# Fitting a minibinder to the loops of an oxidoreductase

How does a small helical protein grip a surface where oily rings, exposed backbone and positive charges lie side by side? That is the problem at this site on an NAD(P)H-dependent oxidoreductase from a Verrucomicrobiota bacterium.

Target sequence: MCYFHAISGSPSTLSRNSFLLQWLEQRLAPYDIGLRSTHAIELQPFKSGASDRLTDLINTVRDAQAILLITPVPSEDWAGCMKTLLQFLPAGALQYRPLLLIGTGGNIDELPNLERSLDRELTRLNGRLALSSIHIGPKNWVFSTSRSPWLTAGTELRLHRALNQLHSLALEPVTVS

Starting 63-residue binder: MSHLSPAELERILEELYQLLTPSERDELEEFIESVRERSGSPRFSQDDWIKQVLYAQWLIQPR

Computed backbone of the complex, before any changes:
Amino acid sequence: MCYFHAISGSPSTLSRNSFLLQWLEQRLAPYDIGLRSTHAIELQPFKSGASDRLTDLINTVRDAQAILLITPVPSEDWAGCMKTLLQFLPAGALQYRPLLLIGTGGNIDELPNLERSLDRELTRLNGRLALSSIHIGPKNWVFSTSRSPWLTAGTELRLHRALNQLHSLALEPVTVS
Amino acid sequence: MSHLSPAELERILEELYQLLTPSERDELEEFIESVRERSGSPRFSQDDWIKQVLYAQWLIQPR
């Protein structure tokens, strides 16, 4: 079964990252593409079972069609979780897979800072941000008194287009020279 | 929160605001701007205030 793999850099497994992961999974399902997810906070090196979970991550990322990096834009706590997880992956671990970075929360002006904070590790991992990064911040959500929050129509369209492009890139032959 | 007046909701929002970190306050301010843009009005309705309170509560919960 084909799948994308999402790595979440949130310090929590709850709230808006959960909404976004569900949305992504639902939008991939019509293409017969699953979504697997890993939460960087669960792989902190001092936690019990972290070595086994890191091994599982390496294996599932290897077989993924594409990688989604979903993490809060820089704040005191966010960039550390994603960056720390990436530091534990072996060199070249992301080679040949297109990557999409989604920066959540905060201000869109922080998105370049997020990209820079990951540059060194993505280079070591042979990971390439295949598309322009996407910001999902306060203006991208709609709240009502009667239902769970949802993404604006424009945001859904941009994400849908990005997922389609990511899938098309994942199907391109890799030429070994 | 349908039983609360706009003034009561504004007071609740201010209390929540004091619990937020600086970056969370910046996020809330951006959300408030989006509510203002969608309403097209300089005055927030009760529903507009409720949306702002809900967003602030969402920020306080674990992310």
């Amino acid at each position: 079964m084909c799948y994308f793999h999402a790595i979440s850099g949130s310090p929590s497994t709850l709230s808006r990252n959960s909404f976004l992961l569900q949305w992504l999974e639902q939008r991939l399902a019509p293409y017969d593409i699953g979504l697997r997810s890993t939460h960087a906070i669960e792989l902190q090196p001092f936690k019990s079972g972290a070595s086994d979970r890191l091994t599982d991550l390496i294996n599932t990322v290897r077989d993924a069609q594409a990688i989604l990096l979903i993490t809060p834009v820089p704040s005191e706590d966010w960039a550390g979780c994603m960056k720390t997880l990436l530091q534990f992956l072996p060199a070249g671990a992301l080679q040949y897979r297109p990557l999409l970075l989604i920066g959540t929360g905060g201000n869109i002006d922080e998105l370049p800072n997020l990209e820079r904070s990951l540059d060194r590790e993505l280079t070591r991992l042979n990971g390439r941000l295949a598309l322009s990064s996407i910001h999902i911040g306060p203006k991208n959500w709609v709240f009502s008194t009667s239902r769970s929050p949802w993404l604006t129509a424009g945001t859904e369209l941009r994400l849908h287009r990005a997922l389609n492009q990511l899938h098309s890139l994942a199907l391109e032959p890799v030429t070994v020279s | 929160m349908s039983h609360l007046s706009p003034a009561e909701l504004e007071r609740i929002l201010e209390e929540l605001y004091q619990l937020l970190t600086p970056s969370e306050r910046d996020e809330l301010e951006e959300f408030i701007e989006s509510v203002r843009e969608r309403s097209g009005s300089p005055r927030f309705s009760q529903d507009d205030w409720i949306k702002q309170v809900l967003y602030a509560q969402w920020l306080i919960q674990p992310r």

Initially, binder helix 2 forms salt bridges from E27 to target R16 and from E37 to target K139, while helix 3 lays Y55 and W58 against target F143. Every structure and binding change here is computed, not measured. Each variant mutates the best binder so far, called the parent.

## Helix 3 and target F143

Against the target, the K51E and Y55F variant is predicted to perform far better than the starting design. In helix 3, K51 only grazes target F143, whereas E51 packs against it and hydrogen-bonds to its backbone. F55 gives up tyrosine's hydrogen bond to target R16 but stays on P138 and F143. Binder L54 settles onto target F143, S144 and T145, while binder R38 and I50 lose contacts. Closer packing may explain the gain, though neither mutation is isolated. This becomes the parent.

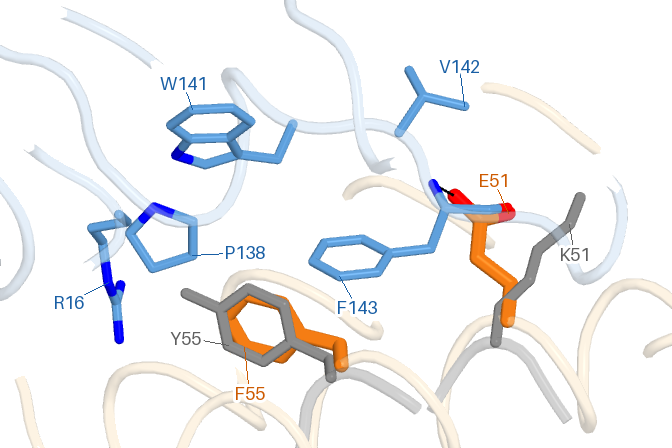
K51E and Y55F near target R16, P138 and F143, with old side chains gray, new ones orange and target residues blue. Each close-up shows one of several predicted models, with close polar atoms joined by dashes; the text follows the consensus of the predictions, so the two can differ.

With Q46N and E51R, the binder likely ranks below the parent. Position 46 has no lasting contact either way, and R51 keeps glutamate's contacts with target F143. Binder R38 and I50 regain theirs, but L54 leaves the target, suggesting that its packing matters.

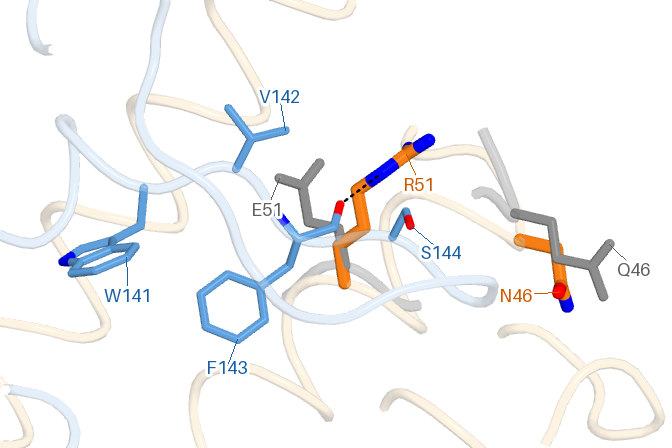
E51R and Q46N, shown with target W141 through S144.

Following L28M and W58F, the binder is expected to bind much less tightly. Position 28 in helix 2 stays off the interface. In helix 3, F58 still meets target R16 and F143 but loses W141, probably because one ring covers less than tryptophan's two.

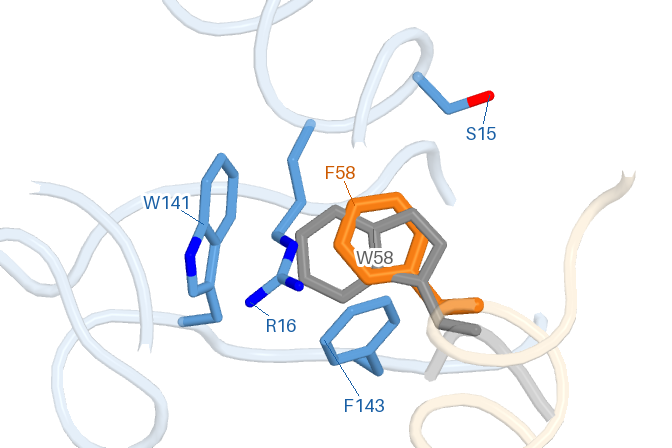
W58F beside target R16, W141 and F143.

What S23K and W58E do to predicted binding is weaken it sharply. No reliable complex emerges. S23 in helix 2 only brushes target P74 and E76, so the likelier cause is putting a charge where W58 meets aromatic rings.

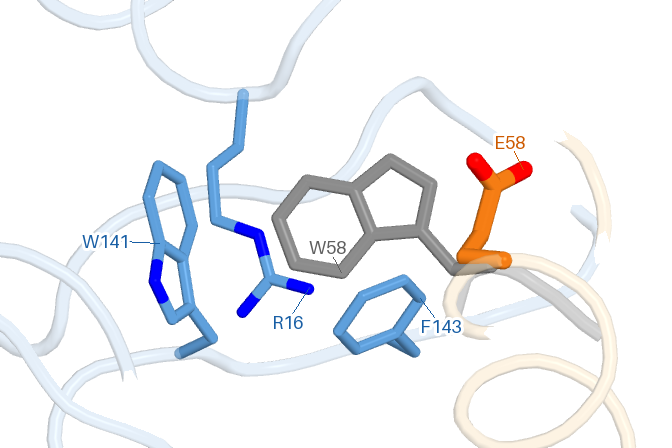
W58E overlaid on the parent's pose, near target R16, W141 and F143.

## The tail, helix 2 and target R16

The D26R and P62Y variant is predicted to perform better than the parent. In helix 2, position 26 goes from no stable contact to a glancing one with target E76. In the tail, P62 skims target S12 and S15, whereas Y62 lies across L14, S15, R16 and F19. Binder W58 also reaches target F19 and P149, and binder L59 meets target R16. The added ring plausibly supplies much of the gain by widening the buried surface. Both mutations carry forward into the new parent.

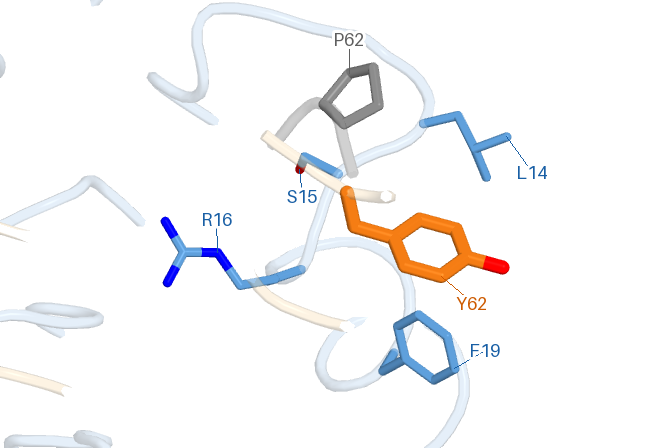
P62Y near target L14, S15, R16 and F19, with the old binder overlaid on the new pose.

With E27N and E33K, the binder likely ranks alongside the parent, which stays. N27 loses the salt bridge to target R16 and the packing on G105 and G106, but keeps P138 and the hydrogen bond to G106's backbone, and adds one to E76. Position 33 remains at the fringe of target K139. The salt bridge therefore seems replaceable when other polar contacts compensate.

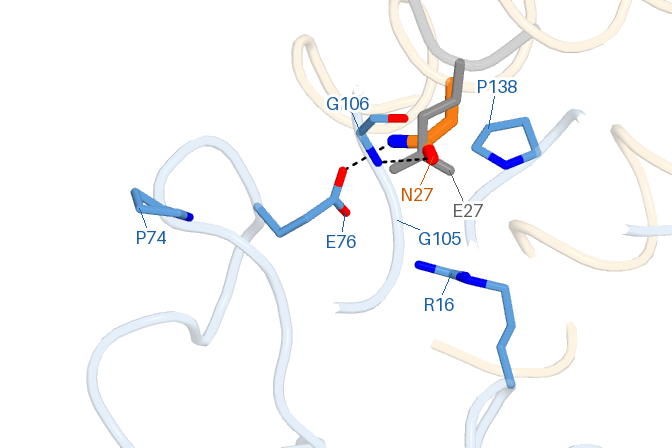
E27N among target R16, E76, G106 and P138.

Following E27T and R63K, the binder is expected to bind far less tightly, and its placement becomes uncertain. Threonine may be too short to reach target G106 as glutamate and asparagine do. The terminal R63 only grazes target P11, but its replacement could contribute.

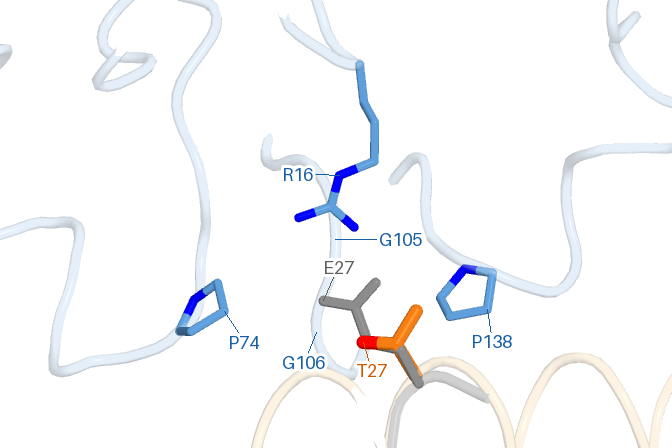
E27T overlaid on the parent's pose, near target R16, G106 and P138.

What L59Y and R63M do to modelled binding is weaken it greatly, leaving no trustworthy pose. L59 in helix 3 rests on target R16, where tyrosine may be too bulky. Alternatively, R63 may matter more than its faint contact suggests.

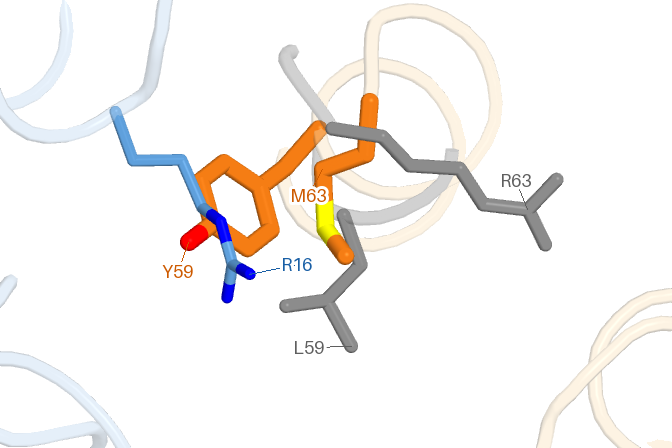
L59Y and R63M overlaid on the parent's pose, with target R16.

Against the target, the R26L and W58Y variant is predicted to perform far worse. L26 loses the light touch on target E76. Y58 hydrogen-bonds to the backbone of target R16 and retains F19 and F143, but loses W141 and P149. The binder's E37 salt bridge and Y62's contact with target R16 also disappear. A new hydrogen bond apparently cannot replace tryptophan's breadth.

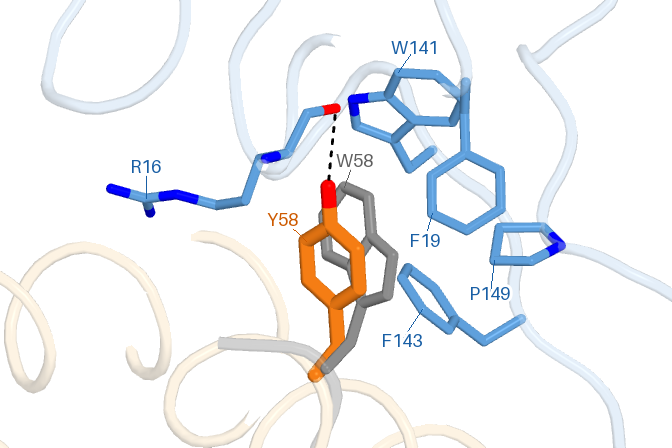
W58Y among target R16, F19, W141, F143 and P149.

With E27G and R63M, the binder likely ranks far below the parent and has no dependable pose. Glycine removes the side chain that reaches target R16 and G106, and may loosen helix 2. Again, the change at 63 clouds the attribution.

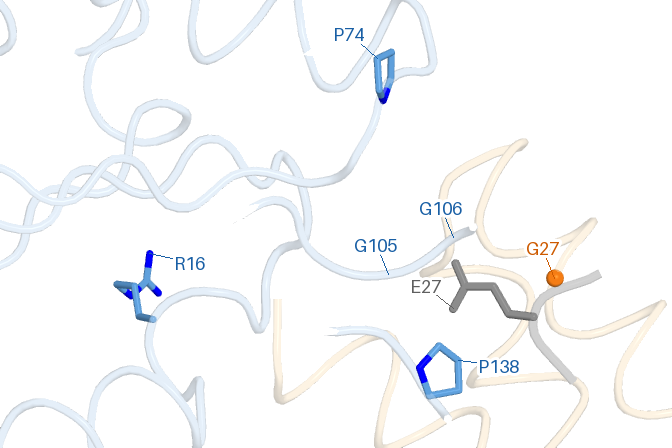
E27G near target R16, G105, G106 and P138.

## The patch around target P138 and F143

Following F31L and Q57I, the binder is expected to bind much more weakly, with no convincing arrangement on the target. Q57 in helix 3 makes no steady contact, whereas F31 in helix 2 packs against target P138 and F143. Leucine may fill that space poorly.

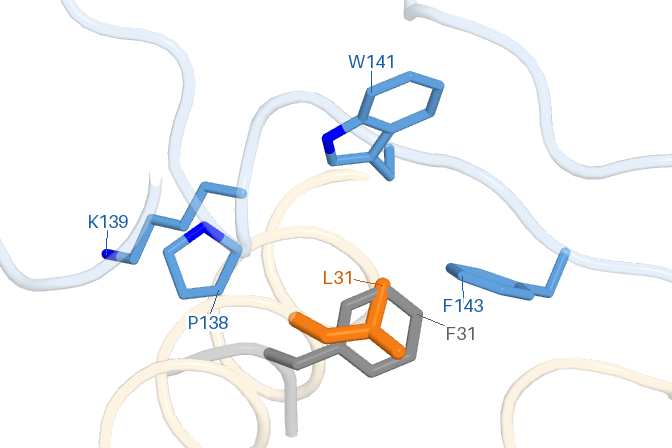
F31L overlaid on the parent's pose, near target P138 and F143.

What R26D and F55Y do to predicted binding is weaken it severely. The hydroxyl may disturb packing on target P138 and F143, and aspartate may repel target E76. Yet the starting design docks with both residues, so contacts alone do not explain why this variant has no clear pose.

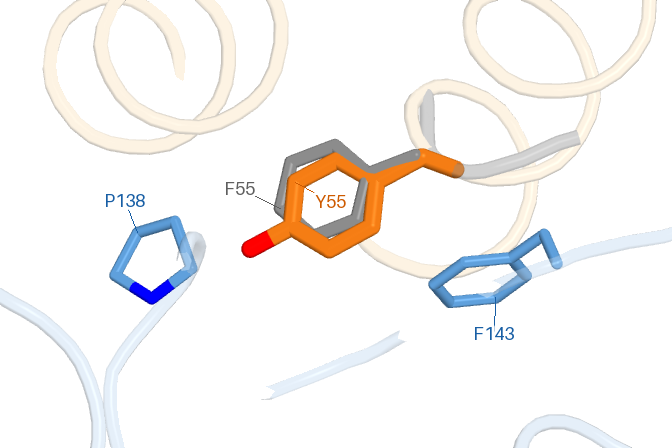
F55Y overlaid on the parent's pose, beside target P138 and F143.

The R26Q and L54V variant is predicted to perform worse than the parent. Position 26 trades a faint contact with target E76 for one with N107. V54 keeps target F143 but loses S144 and T145, suggesting that leucine's extra length is useful.

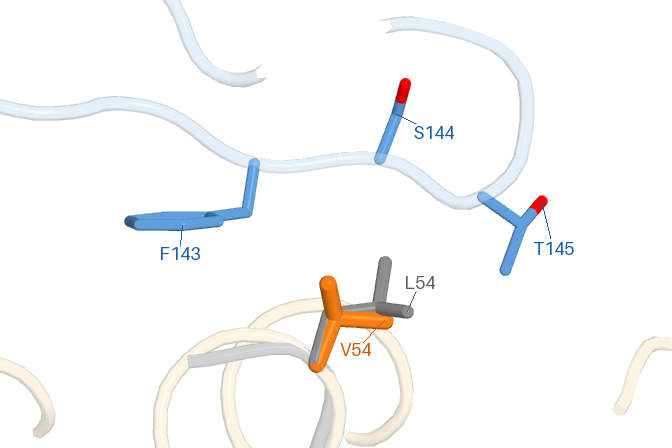
L54V beside target F143, S144 and T145.

With E51A and F55I, the binder likely ranks far below the parent, and no credible complex forms. Alanine cannot make E51's side-chain hydrogen bond to the backbone of target F143, and isoleucine lacks F55's flat face for P138 and F143. Either loss could be responsible.

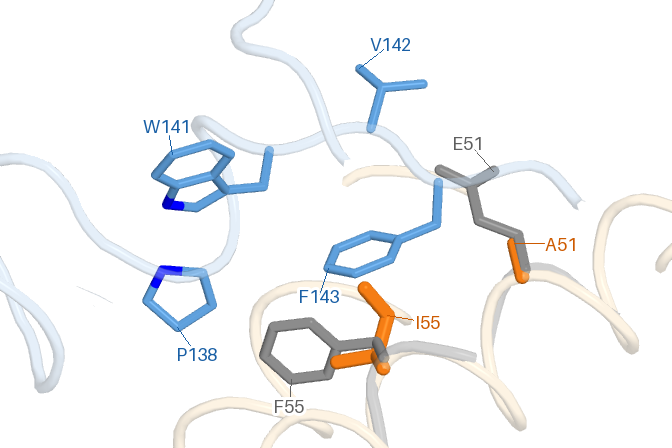
E51A and F55I overlaid on the parent's pose, near target P138 and F143.

## The aromatic surface around target F19 and W141

Following S23Y and W58Q, the binder is expected to bind far less tightly, without a settled pose. Tyrosine adds bulk near target P74 and E76, but the stronger suspect is glutamine, which cannot reproduce W58's broad packing.

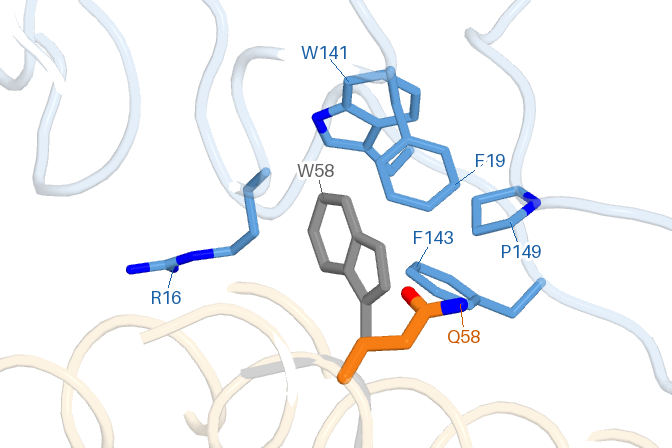
W58Q overlaid on the parent's pose, among target F19, W141, F143 and P149.

What S34Y and Y62F do to computed binding is weaken it. F62 retains tyrosine's packing and adds a backbone-to-backbone hydrogen bond with target R16. In helix 2, Y34 contacts target K139 as serine does, but binder E37 loses its salt bridge to that lysine. Crowding by Y34 is one possible cause.

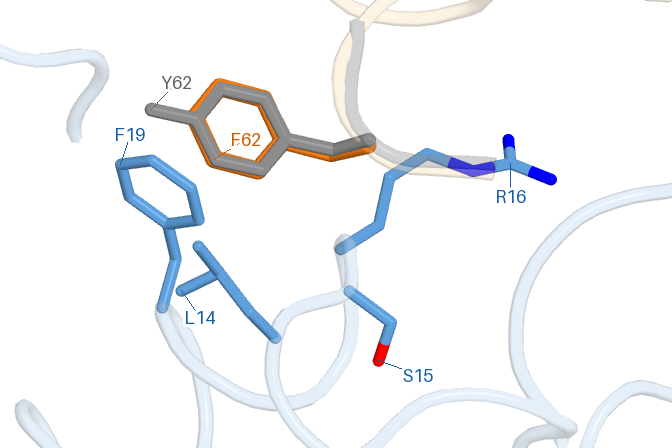
Y62F against target L14, S15, R16 and F19.

Against the target, the R38Y and W58F variant is predicted to perform far worse, and its position is unresolved. R38 in helix 2 only skirts target W141 and V142. Phenylalanine at 58 again accompanies a large loss, pointing to the missing tryptophan.

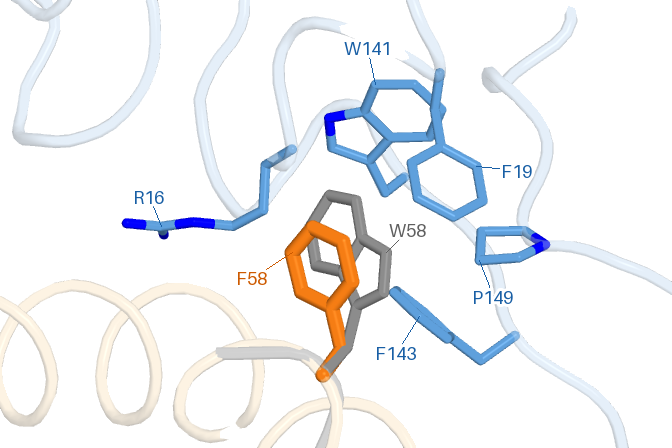
W58F overlaid on the parent's pose, among target R16, F19, W141 and F143.

## What the target wants

The best design carries D26R, K51E, Y55F and P62Y. It is predicted to bind far better than the start, with a confidently modelled interface.

Final binder: MSHLSPAELERILEELYQLLTPSERRELEEFIESVRERSGSPRFSQDDWIEQVLFAQWLIQYR

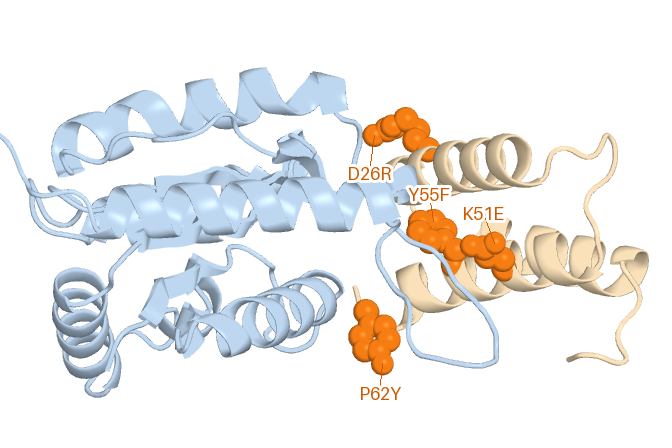
The final complex, with the target pale blue, the binder pale orange and side chains that differ from the start as orange spheres.

Because mutations come in pairs, individual preferences remain inferences. The clearest is for tryptophan at binder position 58, spanning target R16, F19, W141, F143 and P149. The predictions also favor phenylalanines at 31 and 55 against target P138 and F143, leucine at 54 along target F143 to T145, leucine at 59 on target R16, and an aromatic ring at 62 over target L14 to F19.

Around this core, they favor binder E51 bonding to target F143's backbone, glutamate or asparagine at 27 reaching target G106's backbone, and an undisturbed salt bridge from binder E37 to target K139. Binder E30 also hydrogen-bonds to target N107, though it is never varied. Keep R26 and R63, since every variant replacing them is predicted to be weaker despite their slight contacts. Avoid shrinking the core side chains, adding bulk at 34 or 59, or trading broad packing for a single polar contact.